Side-chain replacements in a minibinder against shikimate kinase

The target is shikimate kinase.

Target sequence: MSRLFYLIGPPGSGKRTVGLELTRLTGAALLDNHIINDPMFAAFGFTGQGDPPAEVWSFTRRLRALLLEAVAAAPAGVSHIFTNYLADLPGEAEMIGKFAALAEQRGATFVPVFLTCPTEELRRRMPLPERRARLKLTDPDTLQAVLDSKGVLPVPEGMLTLDTSRLSPEEAARAIMGHAEALALSSSNPHP

Starting binder sequence: EKYYLAMYISKLKSEKQAKKVYKVFLKYAGVKEEGKKKVIELKKGSQVVVLVDKYLINIFAKGENKKDIEEAKKEMKKAAEEAEKELKKKEQ

In silico complex, binder last:
Amino acid sequence: MSRLFYLIGPPGSGKRTVGLELTRLTGAALLDNHIINDPMFAAFGFTGQGDPPAEVWSFTRRLRALLLEAVAAAPAGVSHIFTNYLADLPGEAEMIGKFAALAEQRGATFVPVFLTCPTEELRRRMPLPERRARLKLTDPDTLQAVLDSKGVLPVPEGMLTLDTSRLSPEEAARAIMGHAEALALSSSNPHP
Amino acid sequence: EKYYLAMYISKLKSEKQAKKVYKVFLKYAGVKEEGKKKVIELKKGSQVVVLVDKYLINIFAKGENKKDIEEAKKEMKKAAEEAEKELKKKEQ
């Protein structure tokens, strides 16, 4: 049974590192925003400082749409991992439903997971070398401003939440796998 | 407090399904399935997974130093026993 993992959390919460561990355990394809954004940022000459030119976003949206078409058409046995930061803003929770629908279309088990991390630890992670190498947010004060203005989507009831300041990526991934099996078993029966 | 304790409880449709999830978790943890309870050593802590009827209990216990980790492990054991008792009462 294939799986569609959706890792949700603020910048620095460990979405990529947990995703890489899930890939190691399952072979699932990690399709984070990095894969979509980097080709377009490179084409525009954007080096990660300041704001990307506004025009780049129409291209990243088109590339994302094409990628999702490819995911929908992929062999049934392929599992996927998506990641997002979802803000505490109207409409953000709808992304969860979008990926749930994609999983249903594929006959895959939908596995949404919230990754949490205290803001102070997120700030500590921002300047680490791995983030710079990936054109990610690296300034703790910019992170703070984003969180102050946009917040973090409140965790929906019943959704798995894992604190990555306390759990290693390996420990989090193992917990996700147990949860994924439970979800798969729950979805195997007809609804009333 | 000086330690972190988190509990996750999954309710499955049957004991057979709960055991299947237990086996899957232990497989990914790289440990041999034994009985209905397994303590797994973690970085800066421990984890216990307990199979109770159609429930699976998963508790993480973490600390920053050796003393805090040992206290977390003691609290983990107490929490597992209490949760097991409560879940067995629900299934009477």

All structures and outcomes described here are computed predictions, and none has been measured in an experiment.

The first candidate, Y4F + E33P, is predicted to be favorable for binding. Binder position 4, on the first strand, rests against target Arg166 as either tyrosine or phenylalanine, while loop position 33 has no lasting contact before or after. Binder Tyr8 trades its contact with target Leu160 and its hydrogen bond to the Thr161 backbone for a contact with Leu167, and binder Phe60 gains target Glu171. Proline may stiffen the loop, but this comparison cannot separate the two replacements. The candidate becomes the parent sequence.

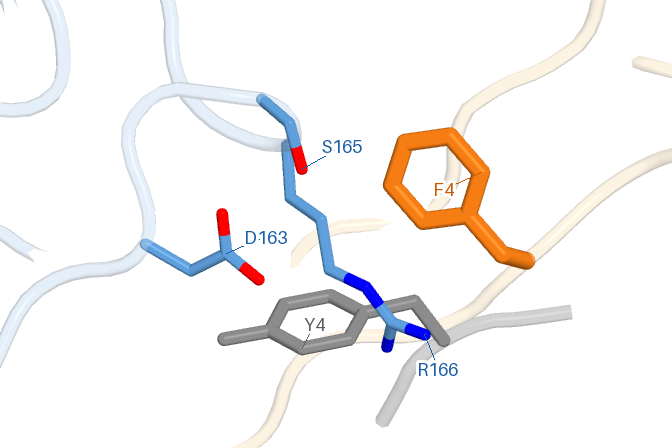
Y4F beside target Asp163, Ser165 and Arg166, with the old side chain in gray, the new one in orange and target residues in blue. In every panel, a dashed line is a polar contact in that particular model; the text goes by what most predictions agree on, which may be fewer bonds.

F4L + K62I is expected to weaken the complex greatly. In the parent sequence, binder Phe4 lies against target Arg166, and binder Lys62, on the fourth strand, forms a hydrogen bond to the Arg166 backbone and a salt bridge with target Glu171. The candidate has no reliably predicted binding position. An isoleucine side chain can make neither polar interaction, which is a plausible cause, although the loss of the ring at position 4 may also matter. The parent sequence is kept.

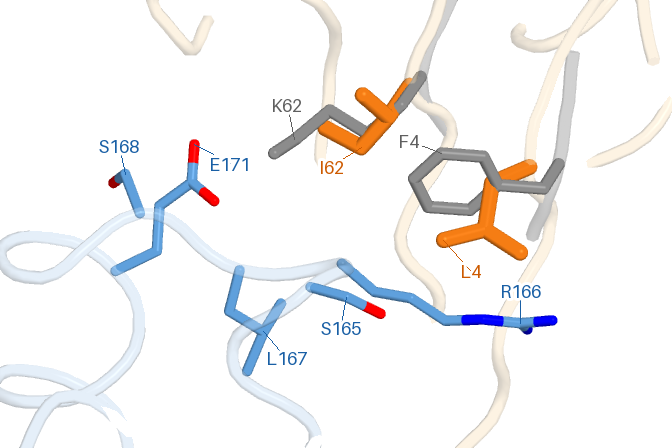
F4L + K62I overlaid on the earlier design's pose, near target Arg166, Leu167 and Glu171.

The model indicates that L5E + Q17L severely weakens the interface. Binder Leu5, on the first strand, only grazes target Arg166, and binder Gln17, on the first helix, leans on target Leu185. With both replaced, the binder cannot be placed with confidence. A charge at a formerly hydrophobic strand position might disturb the binder's fold, but the effect of losing Gln17 cannot be told apart from this. Neither replacement is retained.

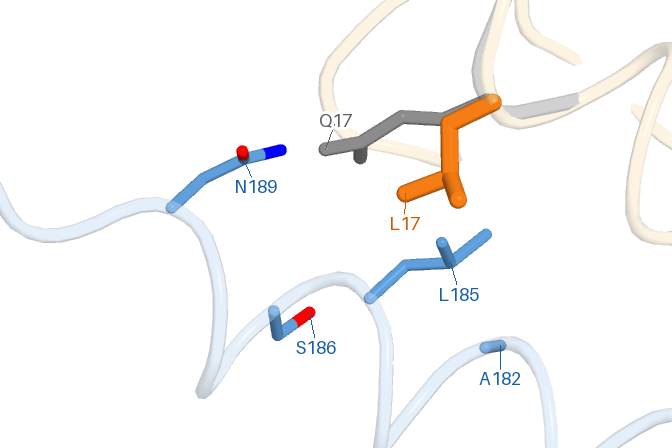
Q17L overlaid on the earlier design's pose, near target Ala182, Leu185 and Ser186.

For F4L + F25L, the prediction is strongly unfavorable. Binder Phe25, on the first helix, sits against target Arg174 and Ala175, while binder Phe4 covers target Arg166. No dependable arrangement of the complex emerges with leucine at both positions. Leucine preserves hydrophobicity, so the size or flat face of at least one ring probably matters. The parent sequence stands.

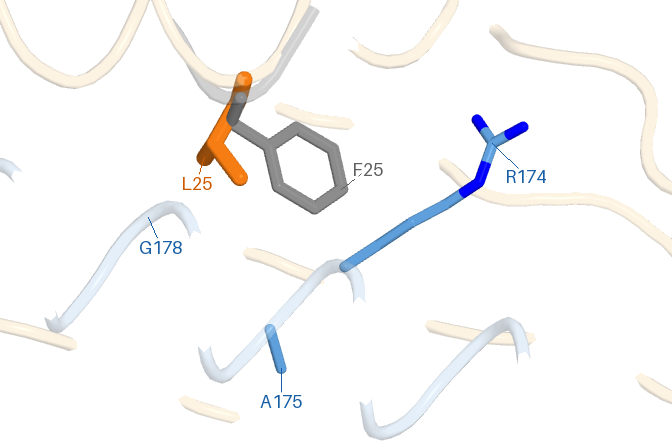
F25L with target Arg174, Ala175 and Gly178.

Q17V + Y28L is expected to give a much weaker complex. Both positions lie on the binder's first helix, where Gln17 meets target Leu185 and Tyr28 meets target Leu25 and Met177. The candidate's placement is too uncertain to assign new contacts. Leucine may be too small to span that hydrophobic pair, and valine is a poorer helix former than glutamine, so either replacement could be responsible. Both are discarded.

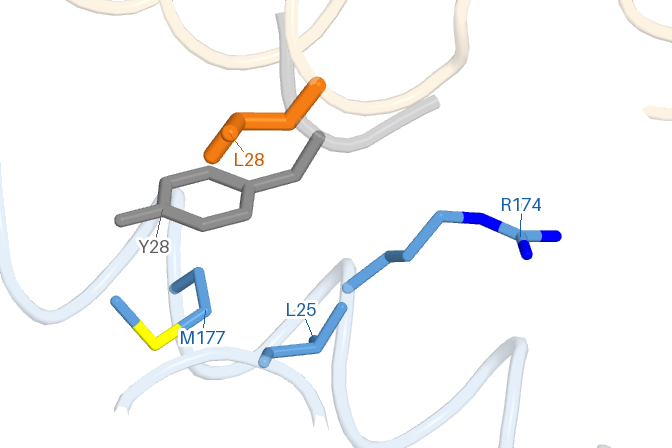
Y28L overlaid on the earlier design's pose, near target Leu25, Arg174 and Met177.

According to the model, F4Y strengthens the interface. The restored binder Tyr4 still rests on target Arg166. Binder Tyr8 leaves target Leu167 and recovers Leu160 and the hydrogen bond to the Thr161 backbone, while binder Phe60 loses target Glu171. The benefit may therefore be indirect, arising from how Tyr8 is seated. This candidate becomes the parent sequence. It differs from the start only by E33P, so the net gain to this point belongs to the proline.

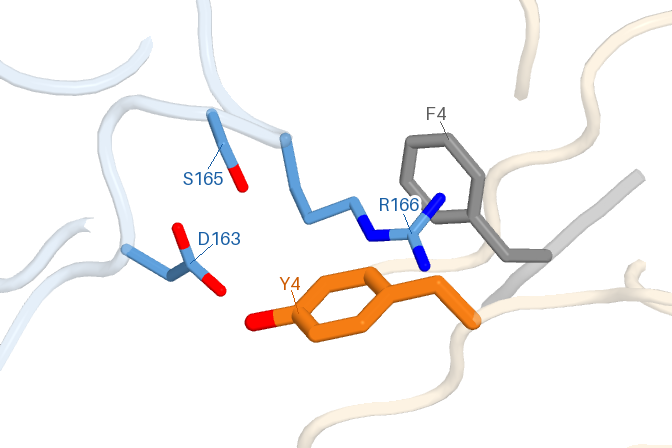
F4Y with target Asp163, Ser165 and Arg166.

V49I is computed to be favorable. Binder position 49, on the third strand, makes no persistent target contact with either side chain. Elsewhere, binder Phe60 gains target Ala175 and binder Phe25 loses target Arg174. The slightly larger isoleucine may adjust packing within the binder and so shift these rings. V49I is carried forward.

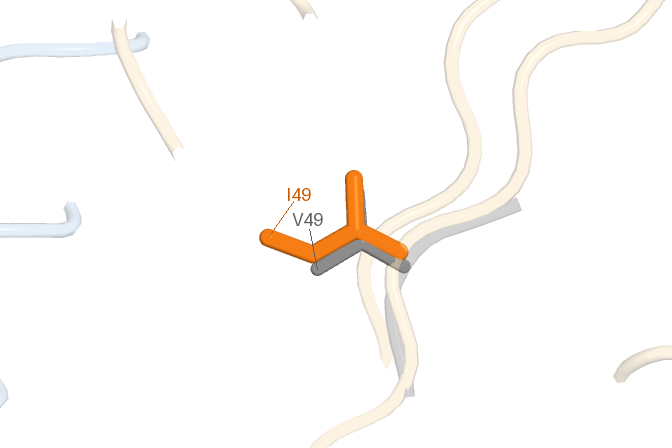
V49I, with no target residue near enough to be drawn.

E1D is expected to leave the complex essentially unchanged. The binder's first residue lies in a loop and does not steadily engage the target as either glutamate or aspartate. Shortening this side chain while keeping its charge presumably alters little, and the parent sequence retains Glu1.

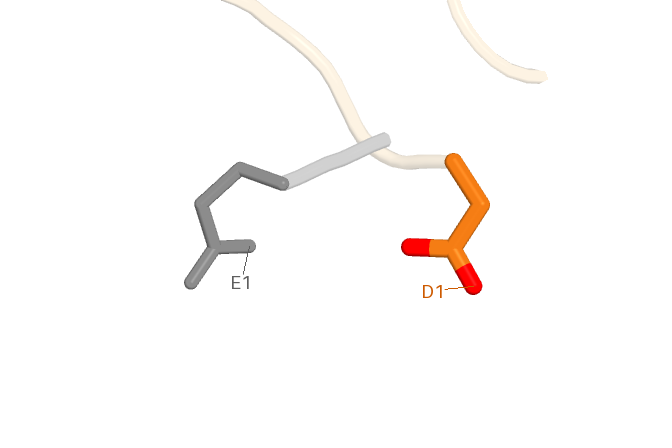
E1D, with the old binder overlaid on the new pose and no target residue within drawing range.

The model finds that K43D + D53I weakens the interface substantially. Binder loop residue 43 keeps its backbone hydrogen bond to target Glu171, loop residue 53 remains without a stable contact, and binder Lys20 gains a salt bridge with target Glu181. These contacts do not explain the decline. One possibility is that exchanging a positive charge for a negative one near target Glu171 introduces repulsion. The pair is not adopted.

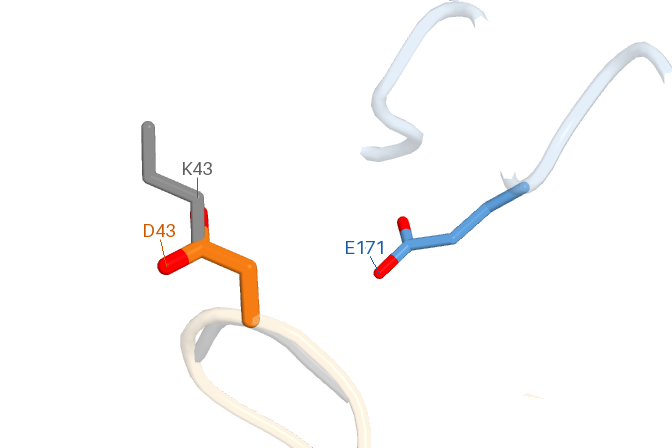
K43D beside target Glu171.

For D53I + L56V, the prediction is favorable. Neither binder loop position 53 nor position 56, on the fourth strand, holds a target contact before or after, so the gain may come from within the binder and cannot be assigned to one replacement. Because D53I is tolerated here, K43D becomes the likelier cause of the preceding loss. D53I and L56V both enter the parent sequence.

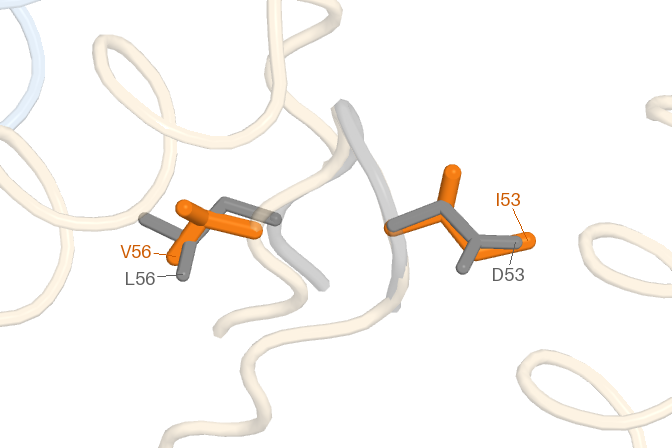
D53I + L56V, with no target residue close enough to appear.

K20Y is expected to weaken the complex. On the binder's first helix, Lys20 lies along target Leu185, whereas the tyrosine contacts target Glu181 instead. Binder Tyr4 also picks up target Asp163. Lysine may suit this spot better because its flexible hydrocarbon stem can cover the leucine while its positive charge complements the nearby glutamate. Lys20 stays.

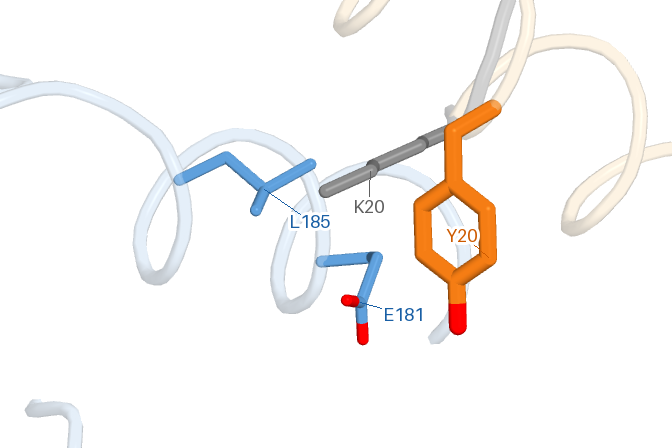
K20Y with target Glu181 and Leu185.

In the model, F60L weakens the interface sharply. Binder Phe60, on the fourth strand, touches target Leu167, Glu171 and Ala175, while leucine reaches only Leu167. A branched aliphatic side chain may be a poor substitute for a broad ring where this target loop meets the helix. The parent sequence is unchanged.

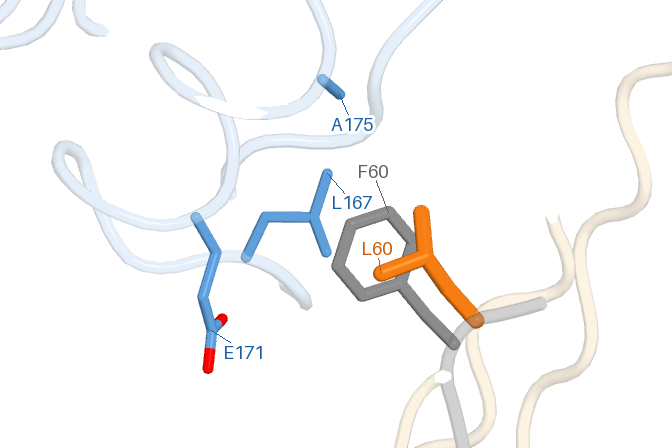
F60L with target Leu167, Glu171 and Ala175.

F60Y is predicted to have about no effect. Like leucine, binder Tyr60 keeps target Leu167 and loses Glu171 and Ala175, so those lost contacts cannot by themselves account for the leucine result. The aromatic ring shared by tyrosine and phenylalanine is more likely the important feature. With no clear gain, Phe60 is retained.

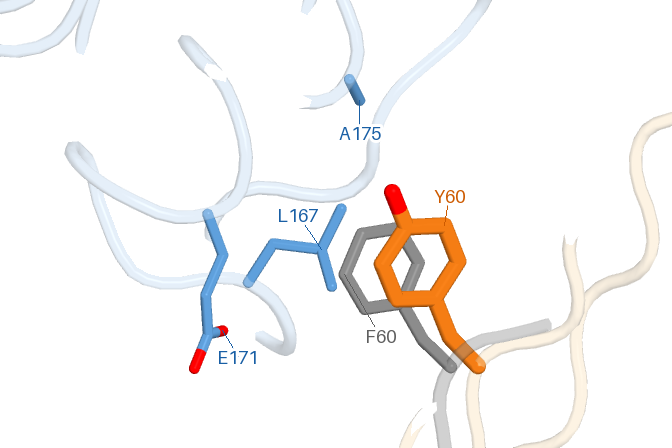
F60Y with target Leu167, Glu171 and Ala175.

Y28R + A79I is expected to weaken the complex severely. In the parent sequence, binder Tyr28 nestles against target Leu25, Arg174 and Met177, and binder Ala79, on the second helix, has no regular target contact. The candidate yields no trustworthy binding geometry. Arginine would bring a positive charge to a largely hydrophobic patch beside target Arg174, while the bulkier isoleucine could strain the binder's fold. Either may contribute, and neither is kept.

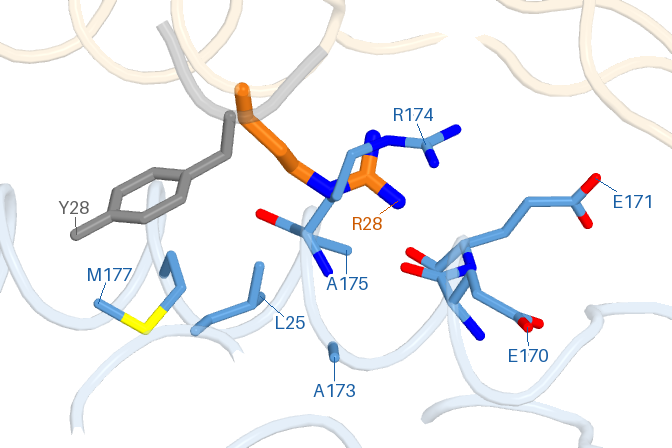
Y28R overlaid on the earlier design's pose, with target residues including Leu25, Arg174 and Met177.

The model indicates that F60N greatly weakens the interface. Where binder Phe60 lies against target Leu167, Glu171 and Ala175, asparagine leaves the binder without a well-defined position on the target. Its side chain is small and polar, so the result fits the inferred need for an aromatic ring here. The parent sequence remains in place.

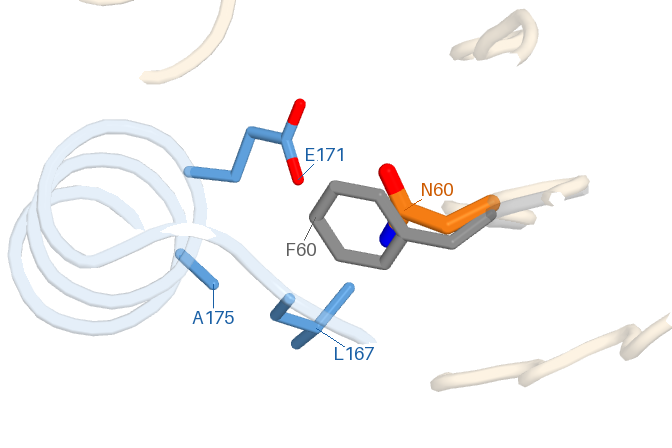
F60N overlaid on the earlier design's pose, near target Leu167, Glu171 and Ala175.

The best design overall carries E33P + V49I + D53I + L56V. It is predicted to be far better than the starting binder, and its interface is modelled with confidence.

Final binder sequence: EKYYLAMYISKLKSEKQAKKVYKVFLKYAGVKPEGKKKVIELKKGSQVIVLVIKYVINIFAKGENKKDIEEAKKEMKKAAEEAEKELKKKEQ

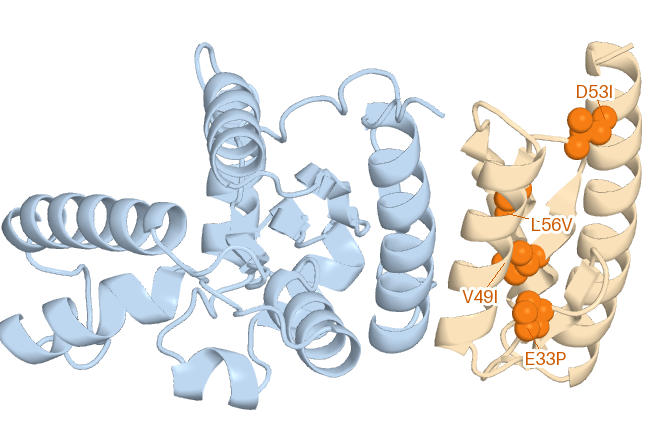
The whole final complex, with the target in pale blue, the binder in pale orange and the side chains that differ from the start as orange spheres.

Against this target, the predictions favor an interface rich in aromatic side chains. On the binder's strands, tyrosine is preferred over phenylalanine at position 4, against target Arg166, and Tyr8 covers target Leu160 and Leu162 while hydrogen bonding to the Thr161 backbone. Binder position 60 calls for phenylalanine or tyrosine against target Leu167. Target Glu171 is met by binder Leu42 and the positive charge of Lys62. On the binder's first helix, Phe25 lies over target Gly178, Tyr28 over target Leu25, Arg174 and Met177, Val21 and Val24 against target Glu181, and Gln17 and Lys20 against target Leu185. Binder loop residues Leu12 and Lys13 extend the interface to target Leu185 and Ser186. Among these positions, only 4, 20 and 60 are tested individually, so the other preferences rest on contacts or paired replacements.

The predictions argue against leucine or asparagine at binder position 60 and tyrosine at 20. Less directly, they discourage removing the rings at 4, 25 and 28, replacing Gln17 or Lys62 with aliphatic residues, or placing acids at 5 or 43. They favor keeping the contact residues and refining the loops and strands that support them, where all the retained replacements lie.